Scientist: The target is a DUF4262 domain-containing protein from an unclassified Devosia, possibly just one domain of it. Our minibinder, 73 residues long, meets a site made of a helix, several strands and nearby loops.

The target sequence is MIRFSVSLKKRGLVIPAMPGGYGLPPVAFTIGGAATGHPDLIMYGIAPGLAVPSLENAFSVVKERWPFPNFEFSDQVLAGYDVRFRDVSRSDLLHRTMVLTRAFNLQKKFSQTPLLQVLWPDENGVFPHESGCDAGVAACQRIKGLRN

The starting binder is GVDEVKDDLIKFVAAKDPKDEEKWANKFVNELLDEIEEQEKNPNPKELDKLSRILNAAIEVPEKDLPDALKKI

Predicted complex (target, then binder):
């Protein structure tokens, strides 16, 4: 089920989340970072019911701590896991996500902001960009085409 | 409806000048949000599947190819 979060009405944050299908992983992302000057976020491979609260948490982390280095981690996003924030502002992934984000930003008169991907690890704590990550965990996070 | 969401998105992507682009962005966003609210009240599995396919295409298909991909939905 596609879910828009209550955040648009509460803090100007919209979190579209799609459950996946047709060979595609679940995906969720934020729109609203432009209003605060902070990055928006995207996360793959997590079902909408968990992805939306996780991105709300991640947006709070970004609002509090941005700027920070690429691959900075947090344990405040996904219960029981560390996550890492990957800067994908210049990747082909950005083009795909940015069509929807651009439409919303034009309506709200927001400037484009950076985009960070929220990476989550396999059961052994190995992240998708690292050697030895579970193949399924890595595949659903769309590492293909990403640069270090 | 979902067909209108698709059509508005096609027009947004195809817009050639900034005023048309802004017009269709506004129409697309409003129609999308209205449709999501309608589906929350009165879920229709076929319409939700179609909407999901539209949004996944918008994420996965390069913008230059997106109008053709959307027309197939």
């Amino acid at each position: 089920m596609i879910r828009f979060s209550v955040s648009l009405k509460k803090r100007g944050l919209v979190i579209p989340a799609m459950p996946g299908g047709y060979g595609l992983p679940p995906v969720a992302f934020t729109i609203g970072g432009a209003a605060t000057g902070h990055p928006d976020l995207i996360m793959y491979g997590i079902a909408p019911g968990l992805a939306v609260p996780s991105l709300e948490n991640a947006f709070s982390v970004v609002k509090e701590r941005w700027p920070f280095p690429n691959f900075e981690f947090s344990d405040q996003v996904l219960a029981g896991y560390d996550v890492r924030f990957r800067d994908v502002s210049r990747s082909d992934l950005l083009h795909r996500t940015m069509v929807l984000t651009r439409a919303f930003n034009l309506q709200k008169k927001f400037s484009q902001t950076p985009l960070l991907q929220v990476l989550w690890p396999d059961e052994n704590g190995v992240f998708p960009h690292e050697s030895g990550c579970d193949a399924g965990v890595a595949a659903c996070q769309r590492i293909k085409g990403l640069r270090n | 409806g979902v067909d209108e969401v698709k059509d508005d998105l096609i027009k947004f992507v195809a817009a050639k000048d900034p005023k048309d682009e802004e017009k269709w962005a506004n129409k697309f966003v409003n129609e999308l949000l209205d449709e999501i609210e309608e589906q929350e009240k009165n879920p229709n599995p076929k319409e939700l599947d179609k909407l999901s396919r539209i949004l996944n295409a918008a994420i996965e298909v390069p913008e230059k190819d997106l109008p053709d991909a959307l027309k197939k939905i």

Colleague: The structures are all predictions, and every effect on binding is a computed judgment of a modelled interface, with nothing measured.

Scientist: What does lysine in place of Asn30, in the binder's second helix, do?

Colleague: Predicted binding is weaker. Asn30 hydrogen-bonds to the target's Gln107, whereas lysine finds no steady partner. The binder's Asn26 loses its bonds to Gln107 too, suggesting that this polar patch is disturbed.

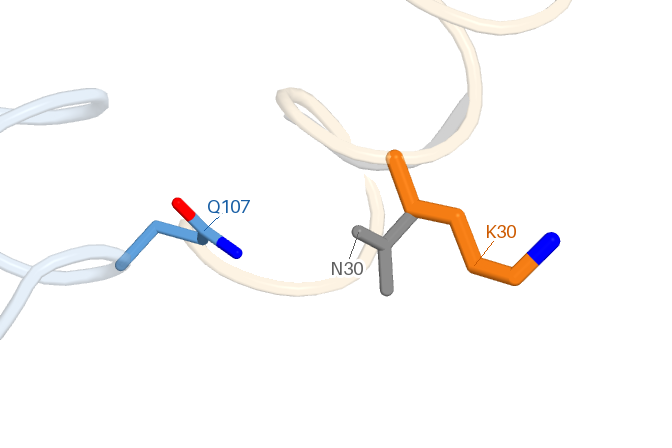
Lysine replaces Asn30 near Gln107, with the old side chain gray, the new one orange and target residues blue. These views use one predicted model apiece and draw its polar contacts as dashes; the discussion ignores those that don't recur across predictions.

Scientist: And leucine in place of Val29, next door?

Colleague: Computed binding goes down sharply. Both side chains rest on the target's Ala103, Phe104 and Gln107, so the contacts don't explain it. Perhaps the longer leucine fits poorly between closely packed helices.

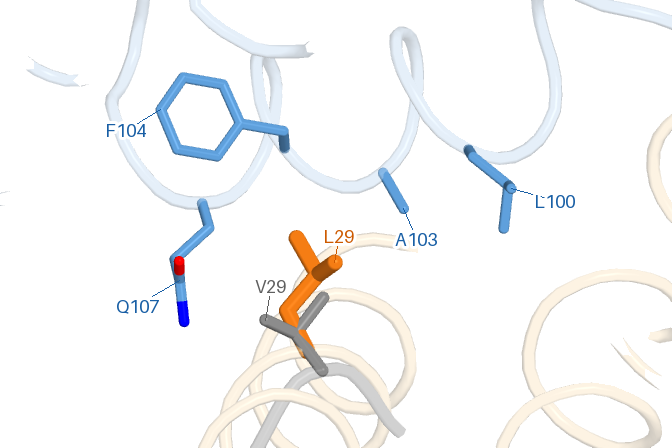
Leucine replaces Val29 beside Leu100, Ala103, Phe104 and Gln107.

Scientist: How about glutamine in place of Glu40, further along that helix?

Colleague: The modelled interaction gets stronger. Glutamate only grazes the target's Phe4, but glutamine hydrogen-bonds to its backbone, probably because an amide can donate a bond where a carboxylate cannot. Although the binder's Asp49 and Arg53 let go of the target's Tyr22, this mutant becomes the running best.

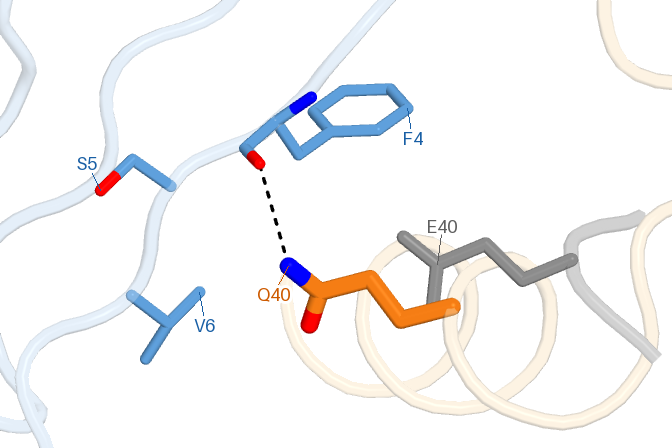
Glutamine replaces Glu40 near Phe4, Ser5 and Val6.

Scientist: Building on that, what about alanine in place of Phe12, in the first helix, with leucine in place of Glu21, in the second?

Colleague: That mutant is expected to be a far weaker binder. Phe12 lay against the target's Val99, Arg102, Ala103 and Leu106, while Glu21 formed a salt bridge with Arg102 and touched Leu106. With ring and charge both gone, the binder cannot be placed reliably, and neither swap can be singled out.

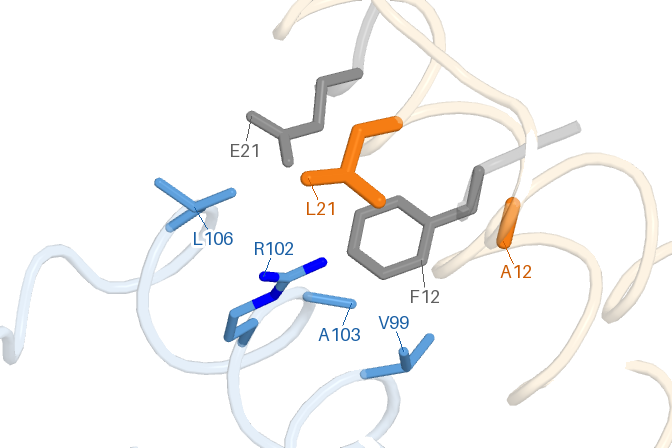
Alanine replaces Phe12 and leucine replaces Glu21 near Val99, Arg102, Ala103 and Leu106.

Scientist: Isoleucine in place of Leu9, with valine in place of the third helix's Leu48?

Colleague: The pair is predicted to be harmful. Isoleucine sits more firmly on the target's Val99, but where Leu48 covered the target's Met1, Ile2 and Phe4, valine reaches only Met1. That lost nonpolar cover may outweigh the gain.

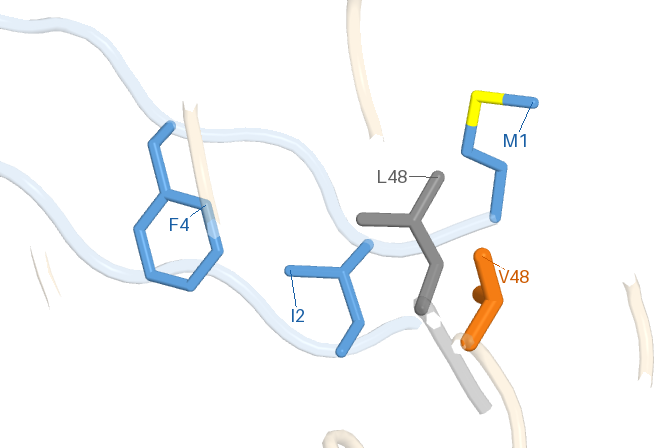
Valine replaces Leu48 near Met1, Ile2 and Phe4.

Scientist: Arginine in place of Glu37, together with glutamine in place of Glu60?

Colleague: Computed binding goes down. Glu37, in the second helix, had a salt bridge with the target's Arg11, which another positive side chain cannot replace. Glutamine, in the third, still leans on the target's Leu24. Either change in charge could contribute.

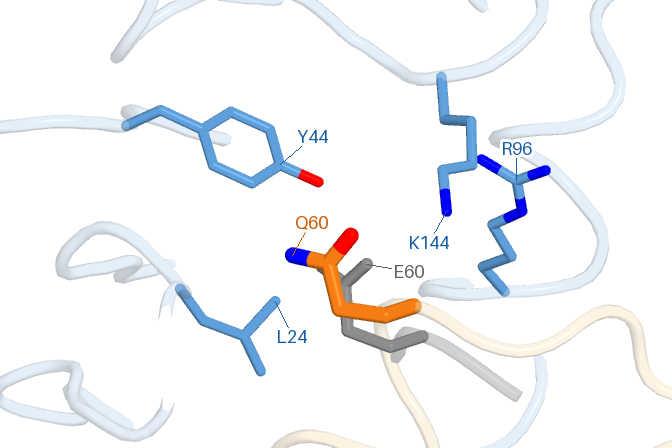
Glutamine replaces Glu60 near Leu24, Tyr44, Arg96 and Lys144.

Scientist: What if the third helix takes phenylalanine in place of both Leu51 and Ser52?

Colleague: The modelled interaction gets weaker. The ring at 51 keeps leucine's contact with the target's Phe4, and the ring at 52 extends beyond Ile2 to Met18 and Pro19. However, the binder's Leu48 leaves Ile2 and its Leu55 leaves Pro16, so the added bulk may displace neighbours.

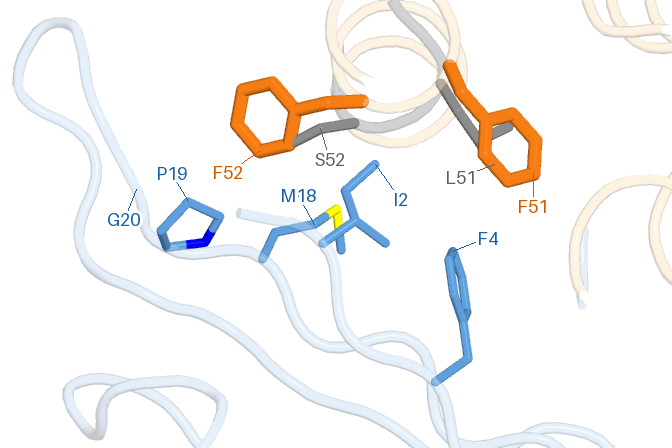
Phenylalanines replace Leu51 and Ser52 near Ile2, Phe4, Met18 and Pro19.

Scientist: And lysine in place of Leu48?

Colleague: This is expected to be a weaker binder. Lysine gives up the target's Met1, Ile2 and Phe4 without settling anywhere else. Its charged tip presumably prefers water to that greasy patch.

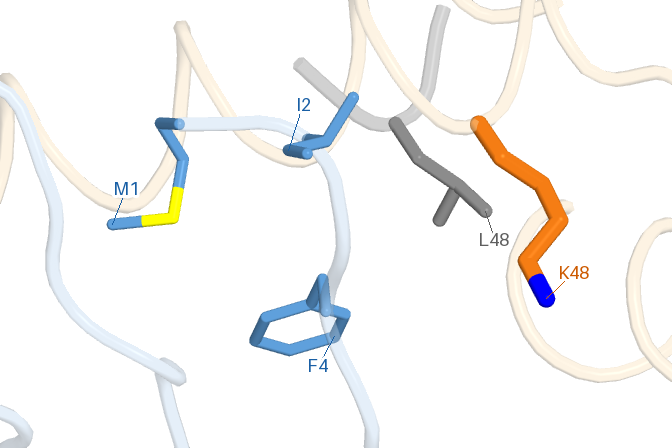
Lysine replaces Leu48 near Met1, Ile2 and Phe4.

Scientist: What does isoleucine in place of Glu37 give?

Colleague: Predicted binding is weaker. The salt bridge to the target's Arg11 disappears, and isoleucine makes no lasting contact. Since this swap stands alone, it suggests that the acid is useful here.

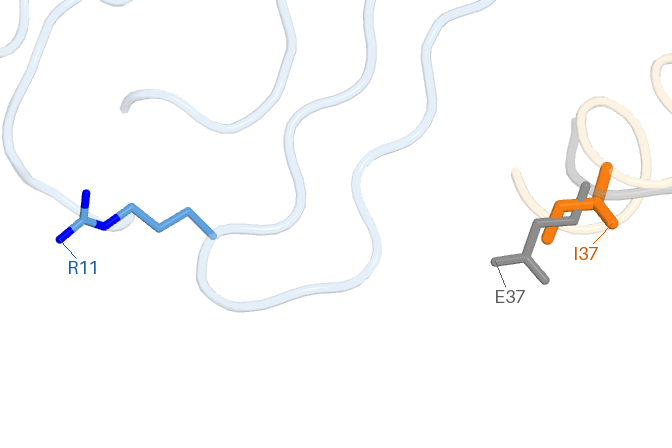
Isoleucine replaces Glu37 near Arg11.

Scientist: Aspartate in place of Glu21, combined with leucine in place of Val29?

Colleague: The modelled interaction gets much weaker. Aspartate keeps the charge but is shorter, merely brushing the target's Arg102 and Leu106 with no salt bridge. Leucine retains valine's partners, yet it caused a large predicted drop by itself, so aspartate's share is unclear.

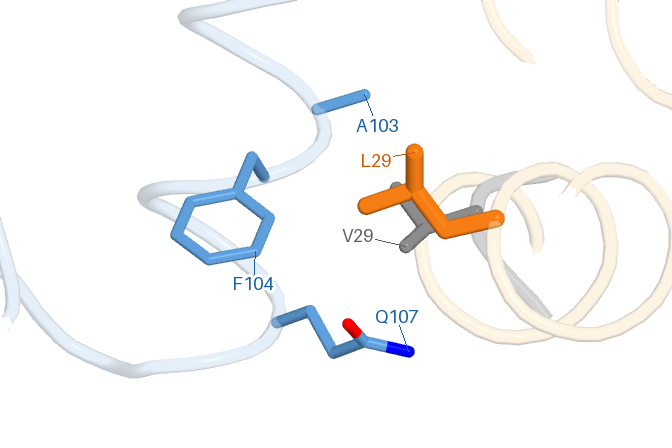
Leucine replaces Val29 beside Ala103, Phe104 and Gln107.

Scientist: How about isoleucine in place of Phe12, plus leucine in place of the third helix's Ile59?

Colleague: Computed binding goes down steeply. Isoleucine at 12 only skims the target's Val99, Arg102 and Ala103 and misses Leu106. Leucine at 59 preserves contact with the target's Val27 and Phe29. Losing the broad ring is the likelier cause, though the swaps aren't separated.

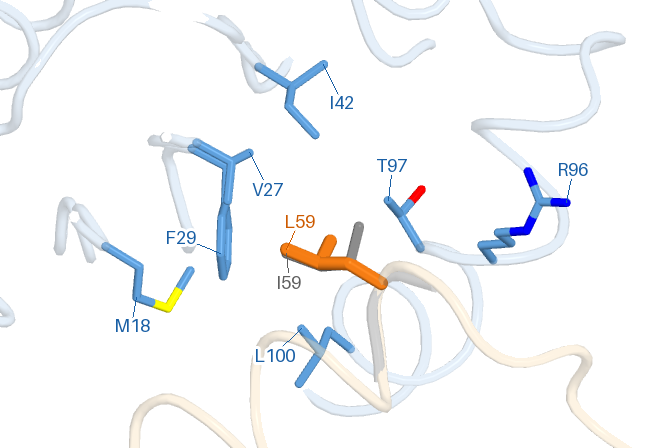
Leucine replaces Ile59 among Met18, Val27, Phe29, Ile42 and Leu100.

Scientist: And isoleucine in place of Leu48?

Colleague: That swap is predicted to be harmful. Like valine, isoleucine holds the target's Met1 but loses Ile2 and Phe4. Both branch close to the backbone, so leucine's shape seems to matter as well as its greasiness.

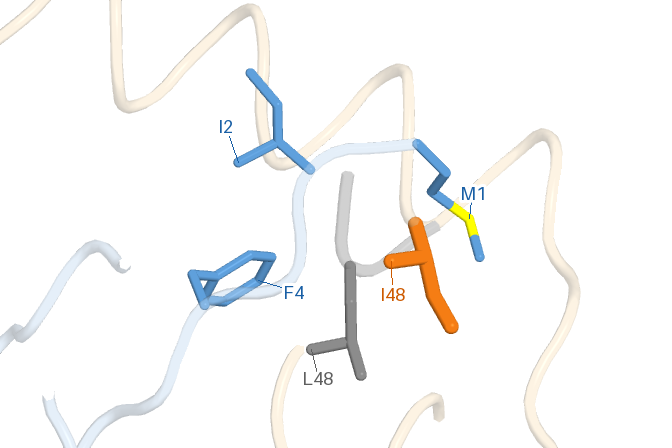
Isoleucine replaces Leu48 near Met1, Ile2 and Phe4.

Scientist: Leucine in place of Ser52, with glycine in place of Glu60?

Colleague: Predicted binding is far weaker. Position 52 trades the target's Ile2 for Met18 and Tyr22, while glycine abandons Leu24 and hardly reaches Thr97. Glycine also tends to loosen helices, but either swap could be responsible.

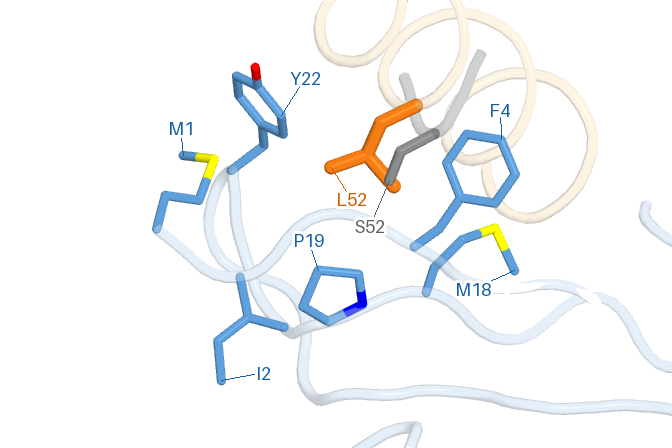
Leucine replaces Ser52 near Ile2, Met18, Pro19 and Tyr22.

Scientist: What about glutamine in place of Ser52?

Colleague: It is predicted to be harmless, with binding about unchanged. Glutamine keeps the target's Ile2, adds Met18 and Pro19, and hydrogen-bonds to Pro19's backbone. Those additions bring no clear benefit, perhaps because pinning a flexible side chain has a cost. The running best keeps serine.

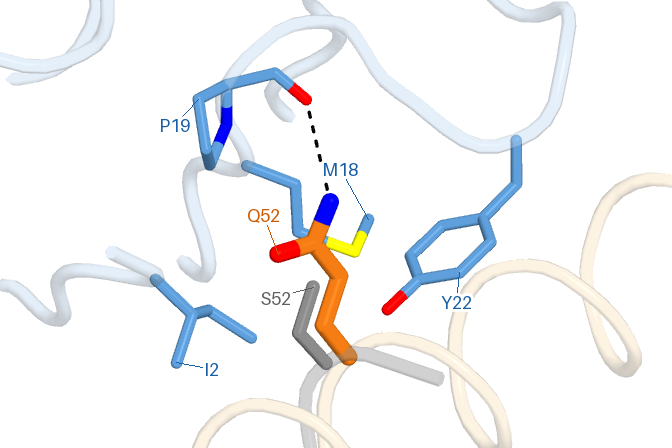
Glutamine replaces Ser52 near Ile2, Met18, Pro19 and Tyr22.

Scientist: And alanine in place of Leu33, in the second helix?

Colleague: The mutant is expected to be a weaker binder. Leu33 rests against the target's Val14, and alanine's methyl group appears too short to maintain that nonpolar contact.

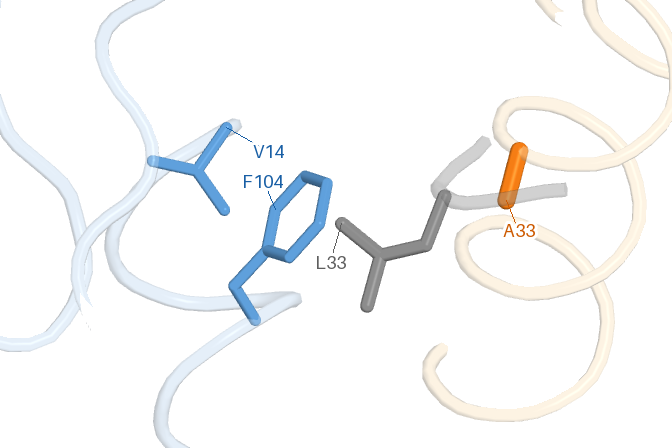
Alanine replaces Leu33 near Val14 and Phe104.

Scientist: Aspartate in place of Asn30, along with phenylalanine in place of Leu51?

Colleague: Computed binding goes up, and both swaps join the running best. Aspartate keeps the hydrogen bond to the target's Gln107, and phenylalanine stays on Phe4. Elsewhere, the binder's Asp49 and Arg53 regain Tyr22 and its Glu60 bonds to Tyr44, while Asn26 loses one bond to Gln107 and Leu55 leaves Pro16. An acid may suit the nearby positive residues, and a ring may pack well on Phe4, but neither swap can take the credit alone.

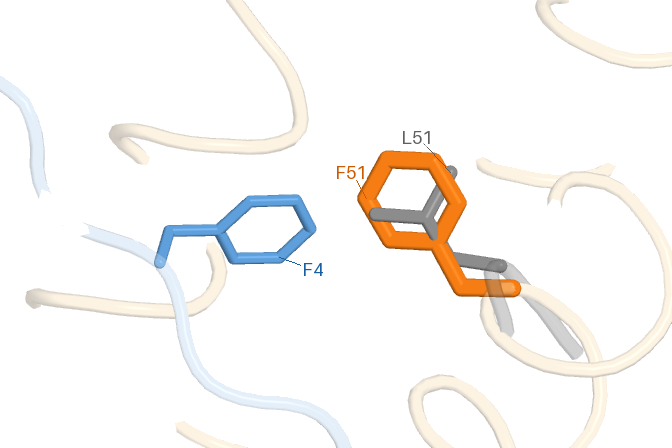
Phenylalanine replaces Leu51 beside Phe4.

Scientist: From there, valine in place of Leu9, with glutamine in place of Phe12?

Colleague: The modelled interaction gets far weaker, and no dependable bound arrangement emerges. Leu9 only grazed the target's Val99 and Leu100, whereas Phe12 spread across the target helix. Replacing that ring with a polar side chain is the likelier problem, although Phe12 never changes alone.

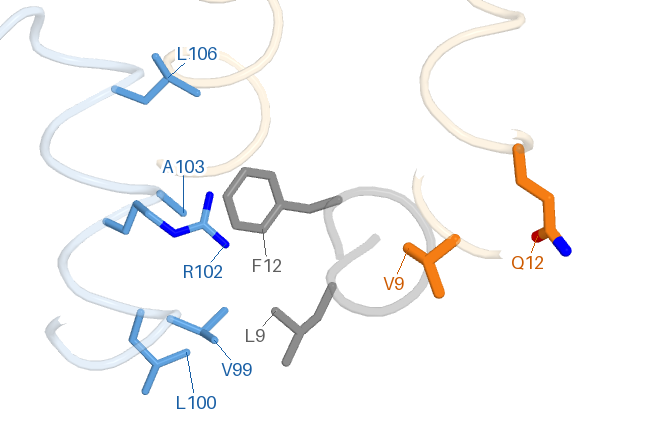
Glutamine replaces Phe12 and valine replaces Leu9 near Val99, Arg102, Ala103 and Leu106, with the mutant laid onto the earlier design's pose.

Scientist: Which design comes out best overall?

Colleague: The one with aspartate in place of Asn30, glutamine in place of Glu40 and phenylalanine in place of Leu51. Its interface is confidently modelled, and predicted binding is stronger than at the start.

Its sequence is GVDEVKDDLIKFVAAKDPKDEEKWANKFVDELLDEIEEQQKNPNPKELDKFSRILNAAIEVPEKDLPDALKKI

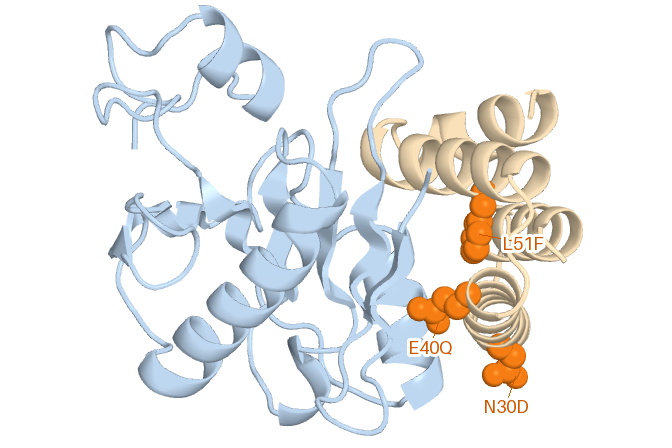
The final complex shows the target in pale blue, the binder in pale orange and the changed side chains as orange spheres.

Scientist: So what does this target want from a binder?

Colleague: Against the target helix, the predictions favor the binder's aromatic Phe12 and compact Val29, with Glu21 reaching the target's Arg102 and Asp30 bonding to Gln107. Around the target's first residues, they favor an amide at binder position 40 for the backbone of Phe4, leucine at 48, and phenylalanine at 51 when paired with Asp30. They also favor keeping the binder's nonpolar Leu33 and acidic Glu37 and, less certainly, Ile59 and Glu60. Serine or glutamine serves at 52.

The predictions argue against leucine at 29, lysine at 30, alanine at 33, and a charge or early branching at 48. From paired swaps only, they also discourage losing the ring at 12, changing Glu21, or putting a bulky nonpolar residue at 52.